A tyrosine just beyond a loop rich in serine and glycine is the landmark of this site on UPF0250 protein Bphy_0213 from Paraburkholderia phymatum. From there the site runs across several strands to a helix, and a minibinder of 67 residues lies against it. The structures and outcomes below are computed rather than measured, so every effect on binding is a prediction.

Target sequence: MSPVNESLIDFPCDFPIKVMGKSHPDFQTTIVEVIRQFDGGFDAERVEVRPSSGGNYTGLTVTVRALNREHLDDIYRALTGHPMVKVVL

Starting binder: SREAALIRLASKYIRETDAALAAGPTPRLRLLKIFLENFKRFVEEGGKEAADFISLEDIEHIYLIHL

This is the structural model for those sequences.
Amino acid sequence: MSPVNESLIDFPCDFPIKVMGKSHPDFQTTIVEVIRQFDGGFDAERVEVRPSSGGNYTGLTVTVRALNREHLDDIYRALTGHPMVKVVL
Amino acid sequence: SREAALIRLASKYIRETDAALAAGPTPRLRLLKIFLENFKRFVEEGGKEAADFISLEDIEHIYLIHL
């Protein structure tokens, strides 16, 4: 049993998600569009952008308003299924 | 090396997730396995550049959140 798993997150909350993919001029805009399908009040100005040392990868930190566990899981599922996304953390 | 450590941890969590799936498959566990496999592949393909981008805490966090 994992009581940490069941009590880890108090919803609703502002939840930071790290999204990583190959660098592409449309990467950030595309991911923001995905997020907005789940979080209508999403503030794109709060997106943190970090290139990898070699420039081949881009990491985004998107802070979403997660309403409940199912909502958060749906966001993770949408991100991980996107062809531009290598890793969601 | 940092790459090796990340790959070892991802592999450990994949084995644990597979054991959990065998005992009781759920959509959440299937999704968690995809996250872990994508993480492992990212480090394997991207080497040091990918490994410097990610912390050990990041993989532990995703495992705990989705398990």

## Candidate 1: F39T

F39T, in the binder's second helix, is predicted to boost binding. Phe39 rests against the target's C-terminal Leu89, whereas threonine only grazes that residue and target Val87. Reduced contact does not itself explain the gain, though the smaller side chain may let the surfaces settle together more easily. This candidate becomes the current lead.

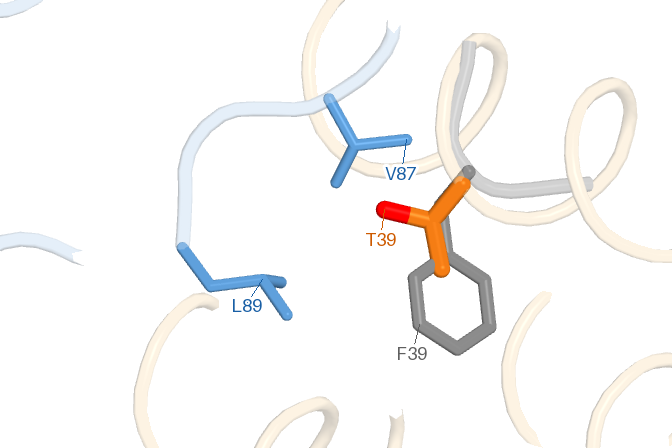
F39T beside target Val87 and Leu89, with the old side chain gray, the new one orange and target residues blue. Here and below, any dashes link polar atoms that lie close in one sampled model; only those that persist from model to model count as bonds in the text.

## Candidate 2: L64K and L67S

With L64K and L67S, the ranking is essentially unchanged, and the lead stays. In the fourth helix, Leu64 brushes target Asn5, while lysine forms a salt bridge with target Glu6. Neither residue at binder position 67 makes a lasting contact. Binder His66 loses its hydrogen bond to target Arg69, which may offset the new charge pair.

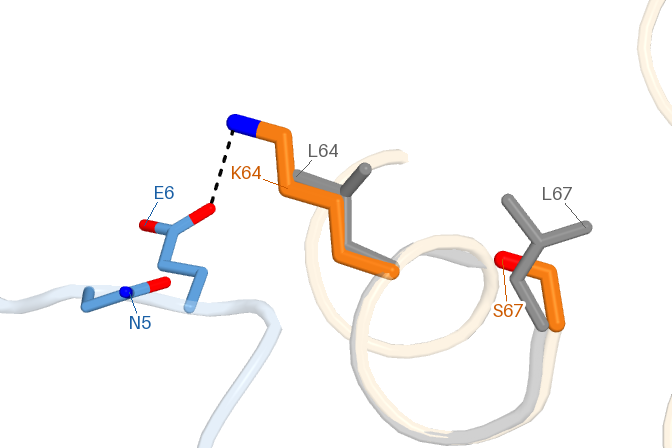
L64K and L67S, with target Asn5 and Glu6.

## Candidate 3: L64R

L64R alone has a neutral predicted effect and is not kept. Arginine lies against target Leu8, where leucine only skims target Asn5. Both positive side chains tried here find partners near the target's N terminus, apparently to little advantage.

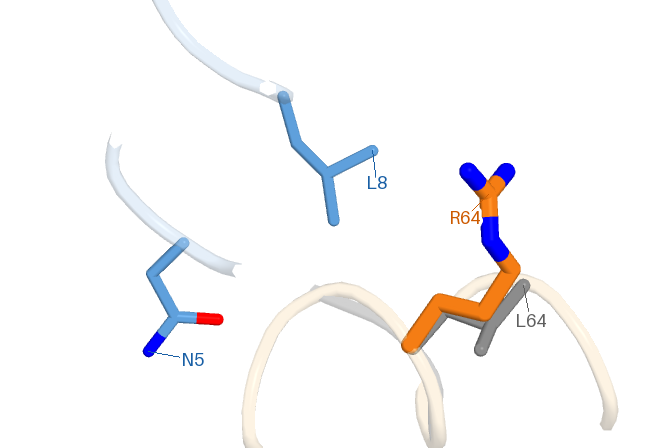
L64R, with target Asn5 and Leu8.

## Candidate 4: L31Y, T39F and D58Q

Together, L31Y, T39F and D58Q rank lower than the current lead. Binder position 31 moves from target Arg77 to Met1 and Thr80, and the restored Phe39 hardly reaches target Val87. In the fourth helix, neutral glutamine gives up the salt bridge between Asp58 and target Lys18. That loss is a plausible cost, but so is undoing the favorable Thr39.

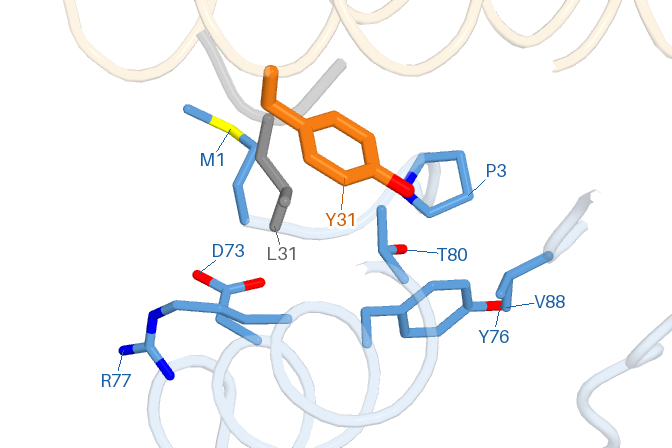
L31Y, with target residues including Met1, Arg77 and Thr80.

## Candidate 5: I34Y and D58R

The predicted effect of I34Y with D58R is strongly negative. Tyr34 meets target Thr80 more fully than isoleucine does, and Arg58 hydrogen-bonds to the target backbone at Pro16 and Leu89. However, a positive charge now sits against target Lys18 in place of the salt bridge. This probably outweighs the new bonds, although the tyrosine may share responsibility.

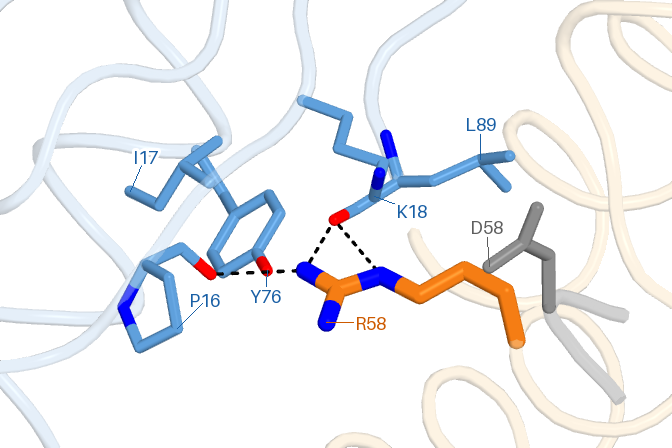
D58R, with target residues including Pro16, Lys18 and Leu89.

## Candidate 6: F53Y

F53Y ranks level with the current lead and is set aside. From the third helix, Phe53 covers a broad patch of the target that includes Met20, Arg50 and Tyr57. Tyrosine keeps most of it and adds hydrogen bonds to the target backbone at Arg50, Ser52 and Tyr57. These may only repay the cost of taking a hydroxyl out of water.

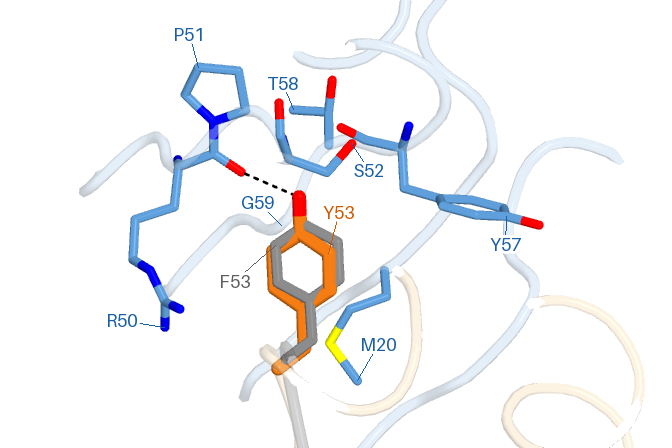
F53Y, with target residues including Met20, Arg50, Ser52 and Tyr57.

## Candidate 7: F42I, A50W and D58Y

A binder carrying F42I, A50W and D58Y is far less likely to bind, by the model. In the lead, Phe42 nestles among target Met20, Tyr57, Lys86 and Val87, Ala50 sits near that tyrosine, and Asp58 pairs with target Lys18. The candidate cannot be placed reliably, so its contacts are unknown. Disturbing a hydrophobic cluster and a charge pair at once may be too much.

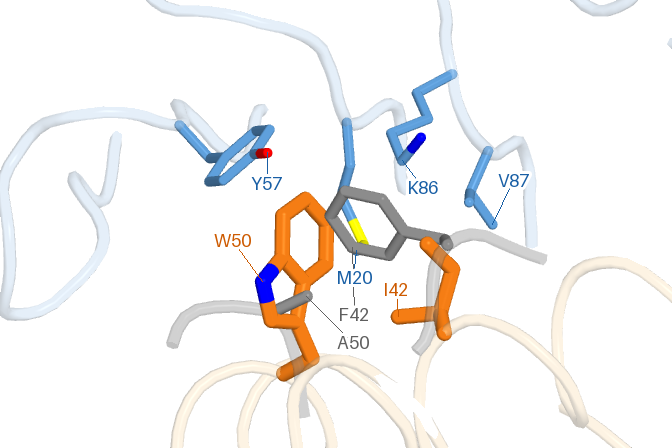
F42I and A50W, with target Met20, Tyr57, Lys86 and Val87.

## Candidate 8: D52N and I62M

D52N and I62M leave predicted binding much as it is, and neither is retained. Binder position 52 exchanges a faint contact with target Ser53 for one with Arg50. Ile62 touches target Tyr76 and Leu89, while methionine keeps only the latter. A flexible hydrophobic chain seems an adequate substitute here.

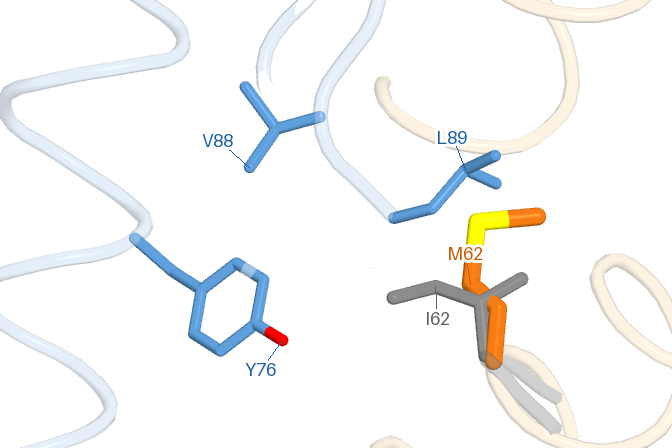
I62M, with target Tyr76, Val88 and Leu89.

## Candidate 9: I62F and I65V

Pairing I62F with I65V in the fourth helix is predicted to diminish binding. Phe62 retains target Tyr76 and Leu89 as neighbors. The shorter Val65 keeps target Phe15 and a backbone hydrogen bond to Arg69, but no longer reaches target Ile9 or Tyr76. Either thinner packing at 65 or crowding by the rigid ring at 62 could account for the decline.

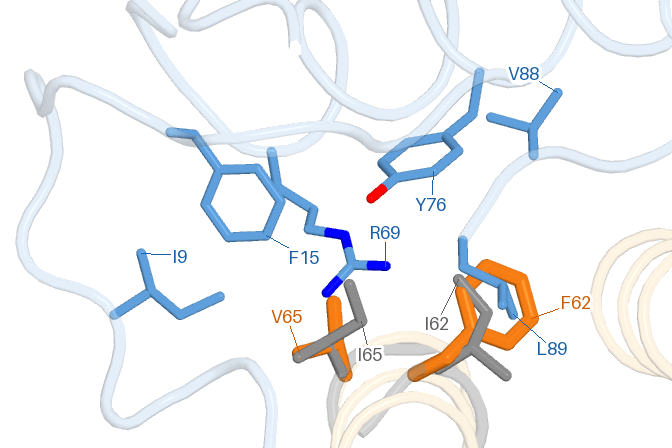
I62F and I65V, with target residues including Ile9, Phe15, Tyr76 and Leu89.

## Candidate 10: N38D, E45Q and I62Y

The combination of N38D, E45Q and I62Y ranks lower. Binder positions 38 and 45 remain in marginal contact around target Lys86, and Tyr62 meets the same target residues as isoleucine. Nearby, binder Phe35 leaves target Tyr76 and binder Leu31 leaves target Arg77. A large ring at 62 may displace the second helix, though the charge changes could also matter.

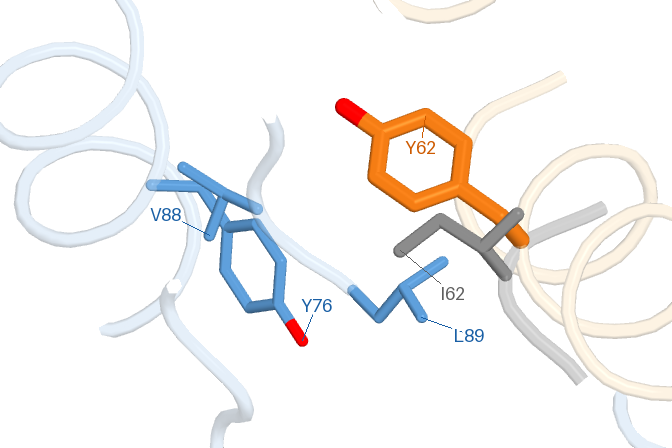
I62Y, with target Tyr76, Val88 and Leu89.

## Candidate 11: F42I and E49L

F42I with E49L is predicted to diminish binding sharply. In the lead, Glu49 of the third helix hydrogen-bonds to target Ser52 and Asn56 and to the loop backbone from Gly54 to Asn56. A leucine side chain cannot make such bonds, and isoleucine lacks the broad face of Phe42. The model finds no trustworthy arrangement for this complex, and the two effects cannot be separated.

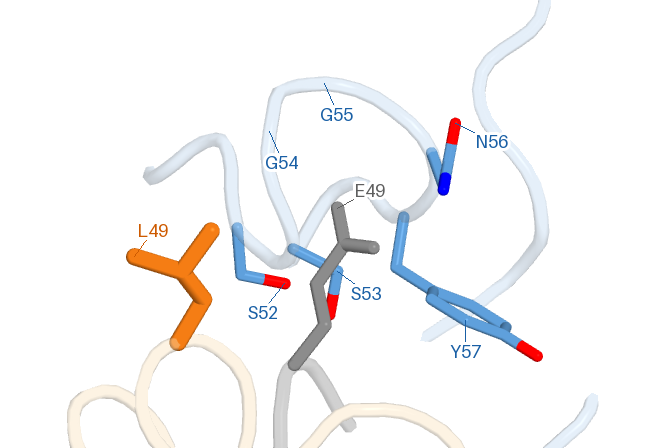
E49L, with the target segment from Ser52 to Tyr57.

## Candidate 12: E49Y

On its own, E49Y ranks far lower than the current lead. Tyrosine leans on target Ser53 and Gly54 but reproduces none of the glutamate's hydrogen bonds. This replacement isolates the importance of binder position 49. The target loop appears to cradle a compact carboxylate with its hydrogen-bond donors, an arrangement that a bulky phenol cannot satisfy.

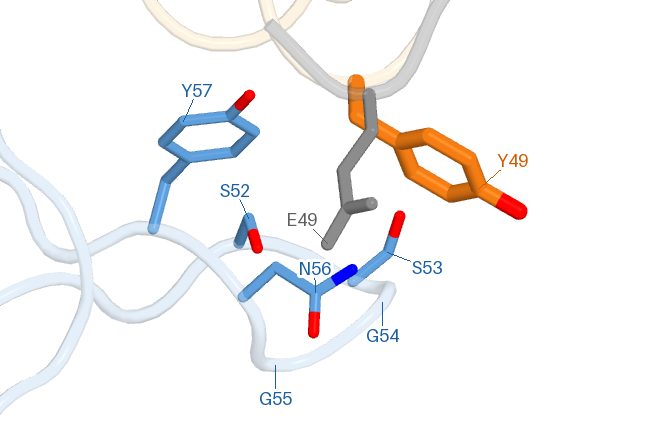
E49Y, with target Ser52 through Tyr57.

## Candidate 13: G46I and A50Y

For G46I with A50Y, the predicted effect is large and negative. Ile46 presses on target Tyr57, which glycine only approaches, while Tyr50 finds no stable partner. Binder Glu49 loses its bonds to the target backbone at Gly55 and Asn56. Added bulk seems to pry the glutamate from its loop, so an anchor can suffer without being replaced.

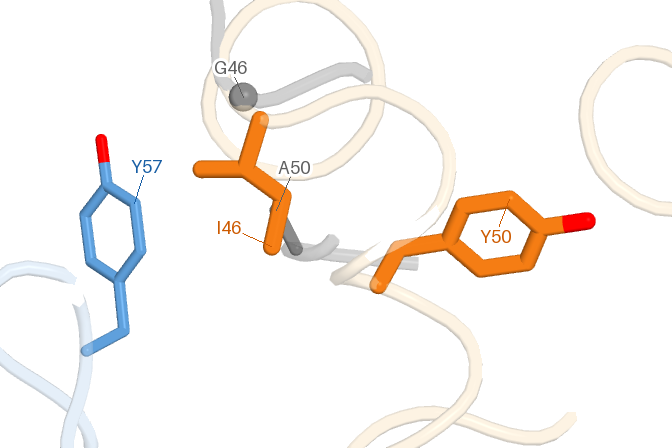
G46I and A50Y, with target Tyr57.

## Candidate 14: Y13L and H61R

Y13L and H61R make the design more likely to bind, by the model, and both enter the current lead. His61 has only a glancing contact with target Phe15, whereas arginine lies against it and hydrogen-bonds to the target backbone at Pro16 and Leu89. Position 13, in the binder's first helix, has no persistent target contact either way. Arginine offers the visible explanation, but leucine could help through the binder's own fold.

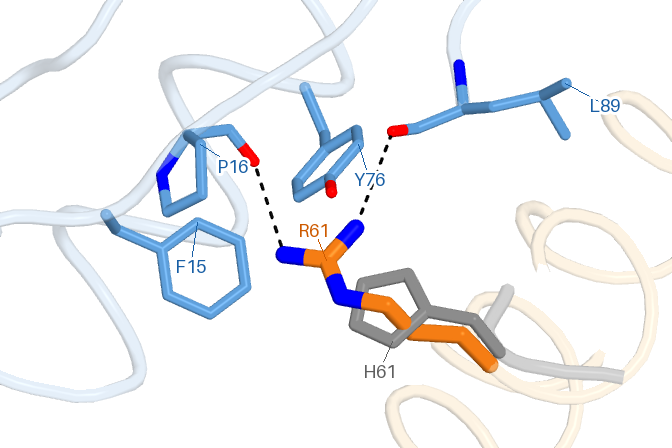
H61R, with target Phe15, Pro16, Tyr76 and Leu89.

## Candidate 15: I34Y

Tested alone, I34Y has a negative predicted effect. Both side chains merely graze target Thr80. Elsewhere, binder Asn38 gains a hydrogen bond to that threonine, while binder Asp52 loses a backbone bond to target Arg50. These mixed shifts offer no clear cause, but the result suggests that Tyr34 also contributes to the decline of candidate 5.

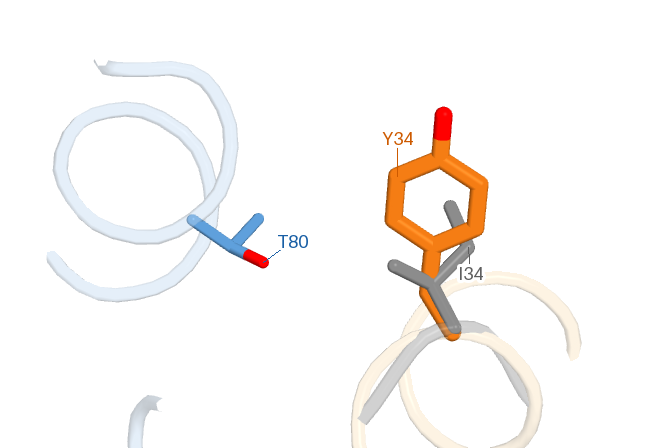
I34Y, with target Thr80.

## Candidate 16: I62H and L64R

I62H with L64R makes no appreciable difference to the ranking, so the lead stands. Histidine preserves the contacts of Ile62 with target Tyr76 and Leu89. Binder position 64 trades target Val4 for Pro3 and a backbone hydrogen bond to Ser7. Histidine's ring is smaller than those of phenylalanine and tyrosine, so size may matter more at 62 than strict hydrophobicity.

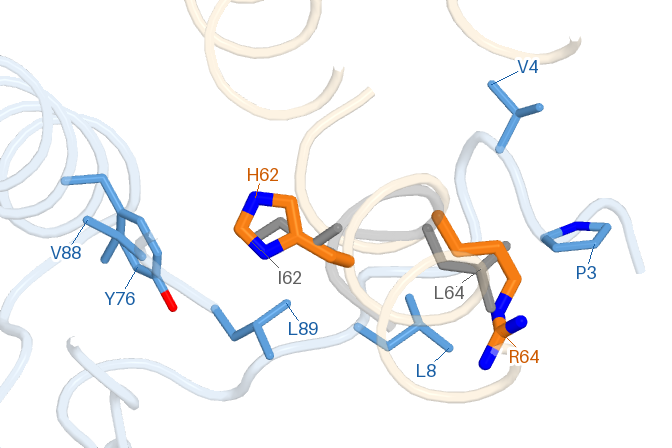
I62H and L64R, with target residues including Pro3, Val4, Tyr76 and Leu89.

## Candidate 17: F53L, R61H and L67Q

With F53L, R61H and L67Q, the design ranks slightly higher and becomes the current lead. Leu53 covers less than phenylalanine but holds target Met20, Arg50, Ser52 and Tyr57. His61 gives up the arginine's bonds to the target backbone, and Gln67 loses a backbone bond to target Asn5. Meanwhile, binder Ala50, Asp58 and Leu64 settle against target Tyr57, Leu89 and Leu8, respectively. A closer overall fit may compensate for the lost bonds, though no single replacement can be credited.

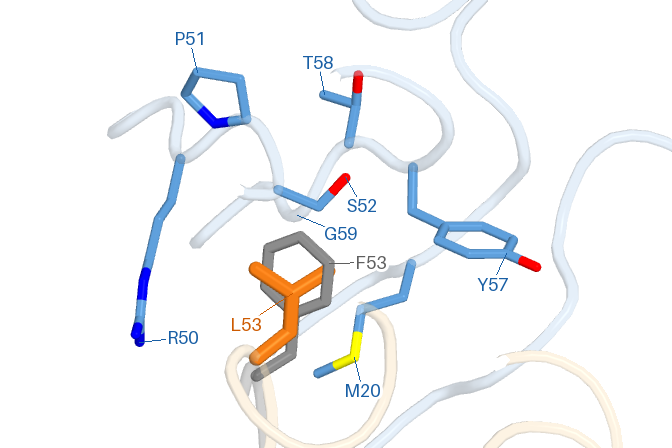
F53L, with target residues including Met20, Arg50, Ser52 and Tyr57.

## Candidate 18: F35N and I65T

Predicted binding holds steady with F35N and I65T, which are not carried forward. Phe35 lies on Tyr76 and Thr80 of the target helix, while asparagine hydrogen-bonds to that threonine. Thr65 loses target Ile9 but keeps Phe15, Tyr76 and the backbone bond to Arg69. Binder Leu31 takes up the phenylalanine's former contacts, which may explain why the added polarity is tolerated.

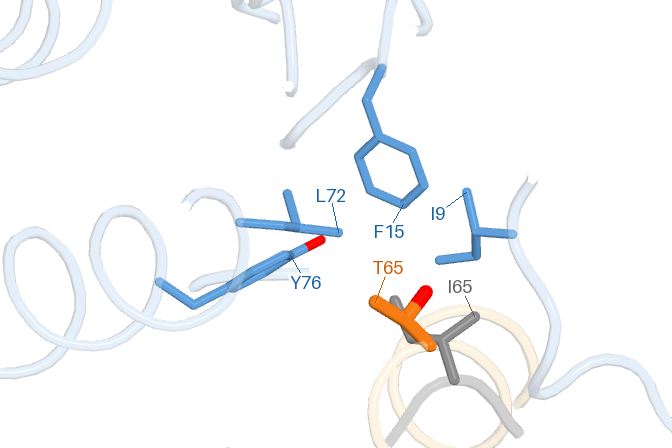
I65T, with target Ile9, Phe15, Leu72 and Tyr76.

## Candidate 19: A50W

A50W is predicted to diminish binding. Alanine rests on target Tyr57, whereas tryptophan also spreads over target Met20, Gly21, Lys86 and Val87. Binder Phe42 consequently appears crowded out, losing target Met20 and Tyr57. The two rings probably compete for one surface, so the new contacts come at the expense of better ones.

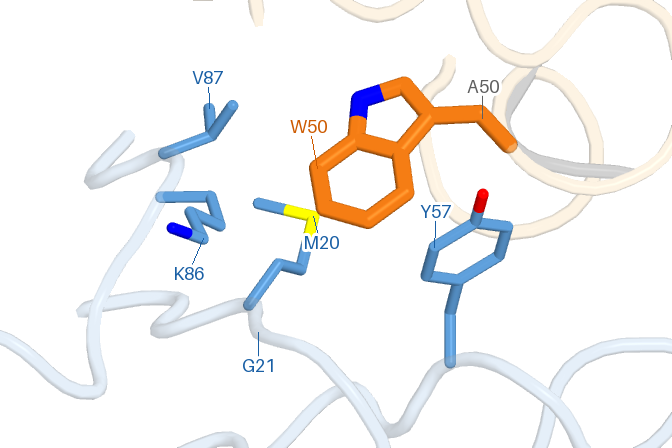
A50W, with target Met20, Gly21, Tyr57, Lys86 and Val87.

## What the target asks of a binder

Candidate 17 is the best of the series and ranks far higher than the starting binder, from which it differs by Y13L, F39T, F53L and L67Q.

Final binder: SREAALIRLASKLIRETDAALAAGPTPRLRLLKIFLENTKRFVEEGGKEAADLISLEDIEHIYLIHQ

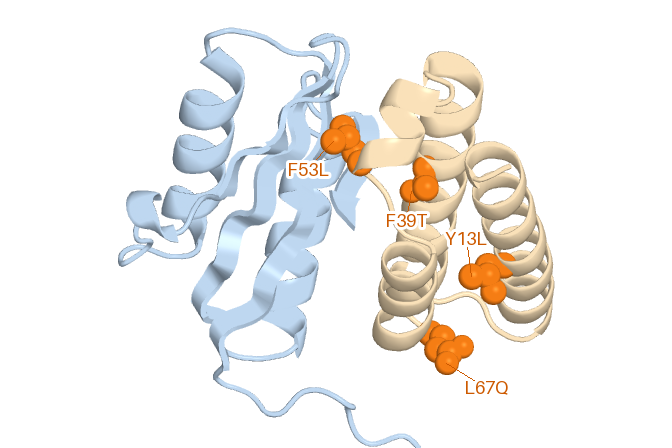
The final complex, with the target pale blue, the binder pale orange and side chains that differ from the start as orange spheres.

The predictions most clearly favor glutamate at binder position 49, hydrogen-bonded into the target loop from Ser52 to Asn56. Beside it, they favor hydrophobic cover for target Met20 and Tyr57, supplied by binder Phe42 and a leucine or aromatic residue at 53, with Ile54 bridging target Met20 and Leu89. Binder Asp58 supplies the negative charge opposite target Lys18. Support for Phe42 and Asp58 comes only from combined replacements, but every candidate that alters either ranks lower.

Around target Phe15 and Tyr76, the model favors medium-sized side chains such as isoleucine at binder positions 62 and 65. It accepts some polarity there and at 35, prefers threonine to phenylalanine at 39, and is largely indifferent to the replacements tried at 64.

The predictions argue against removing the carboxylates at binder positions 49 and 58, placing tyrosine at 34, or adding bulk at 50 and probably at 46 and 62. They favor keeping the neighbors of the main anchors small, even where a larger side chain would touch more of the target.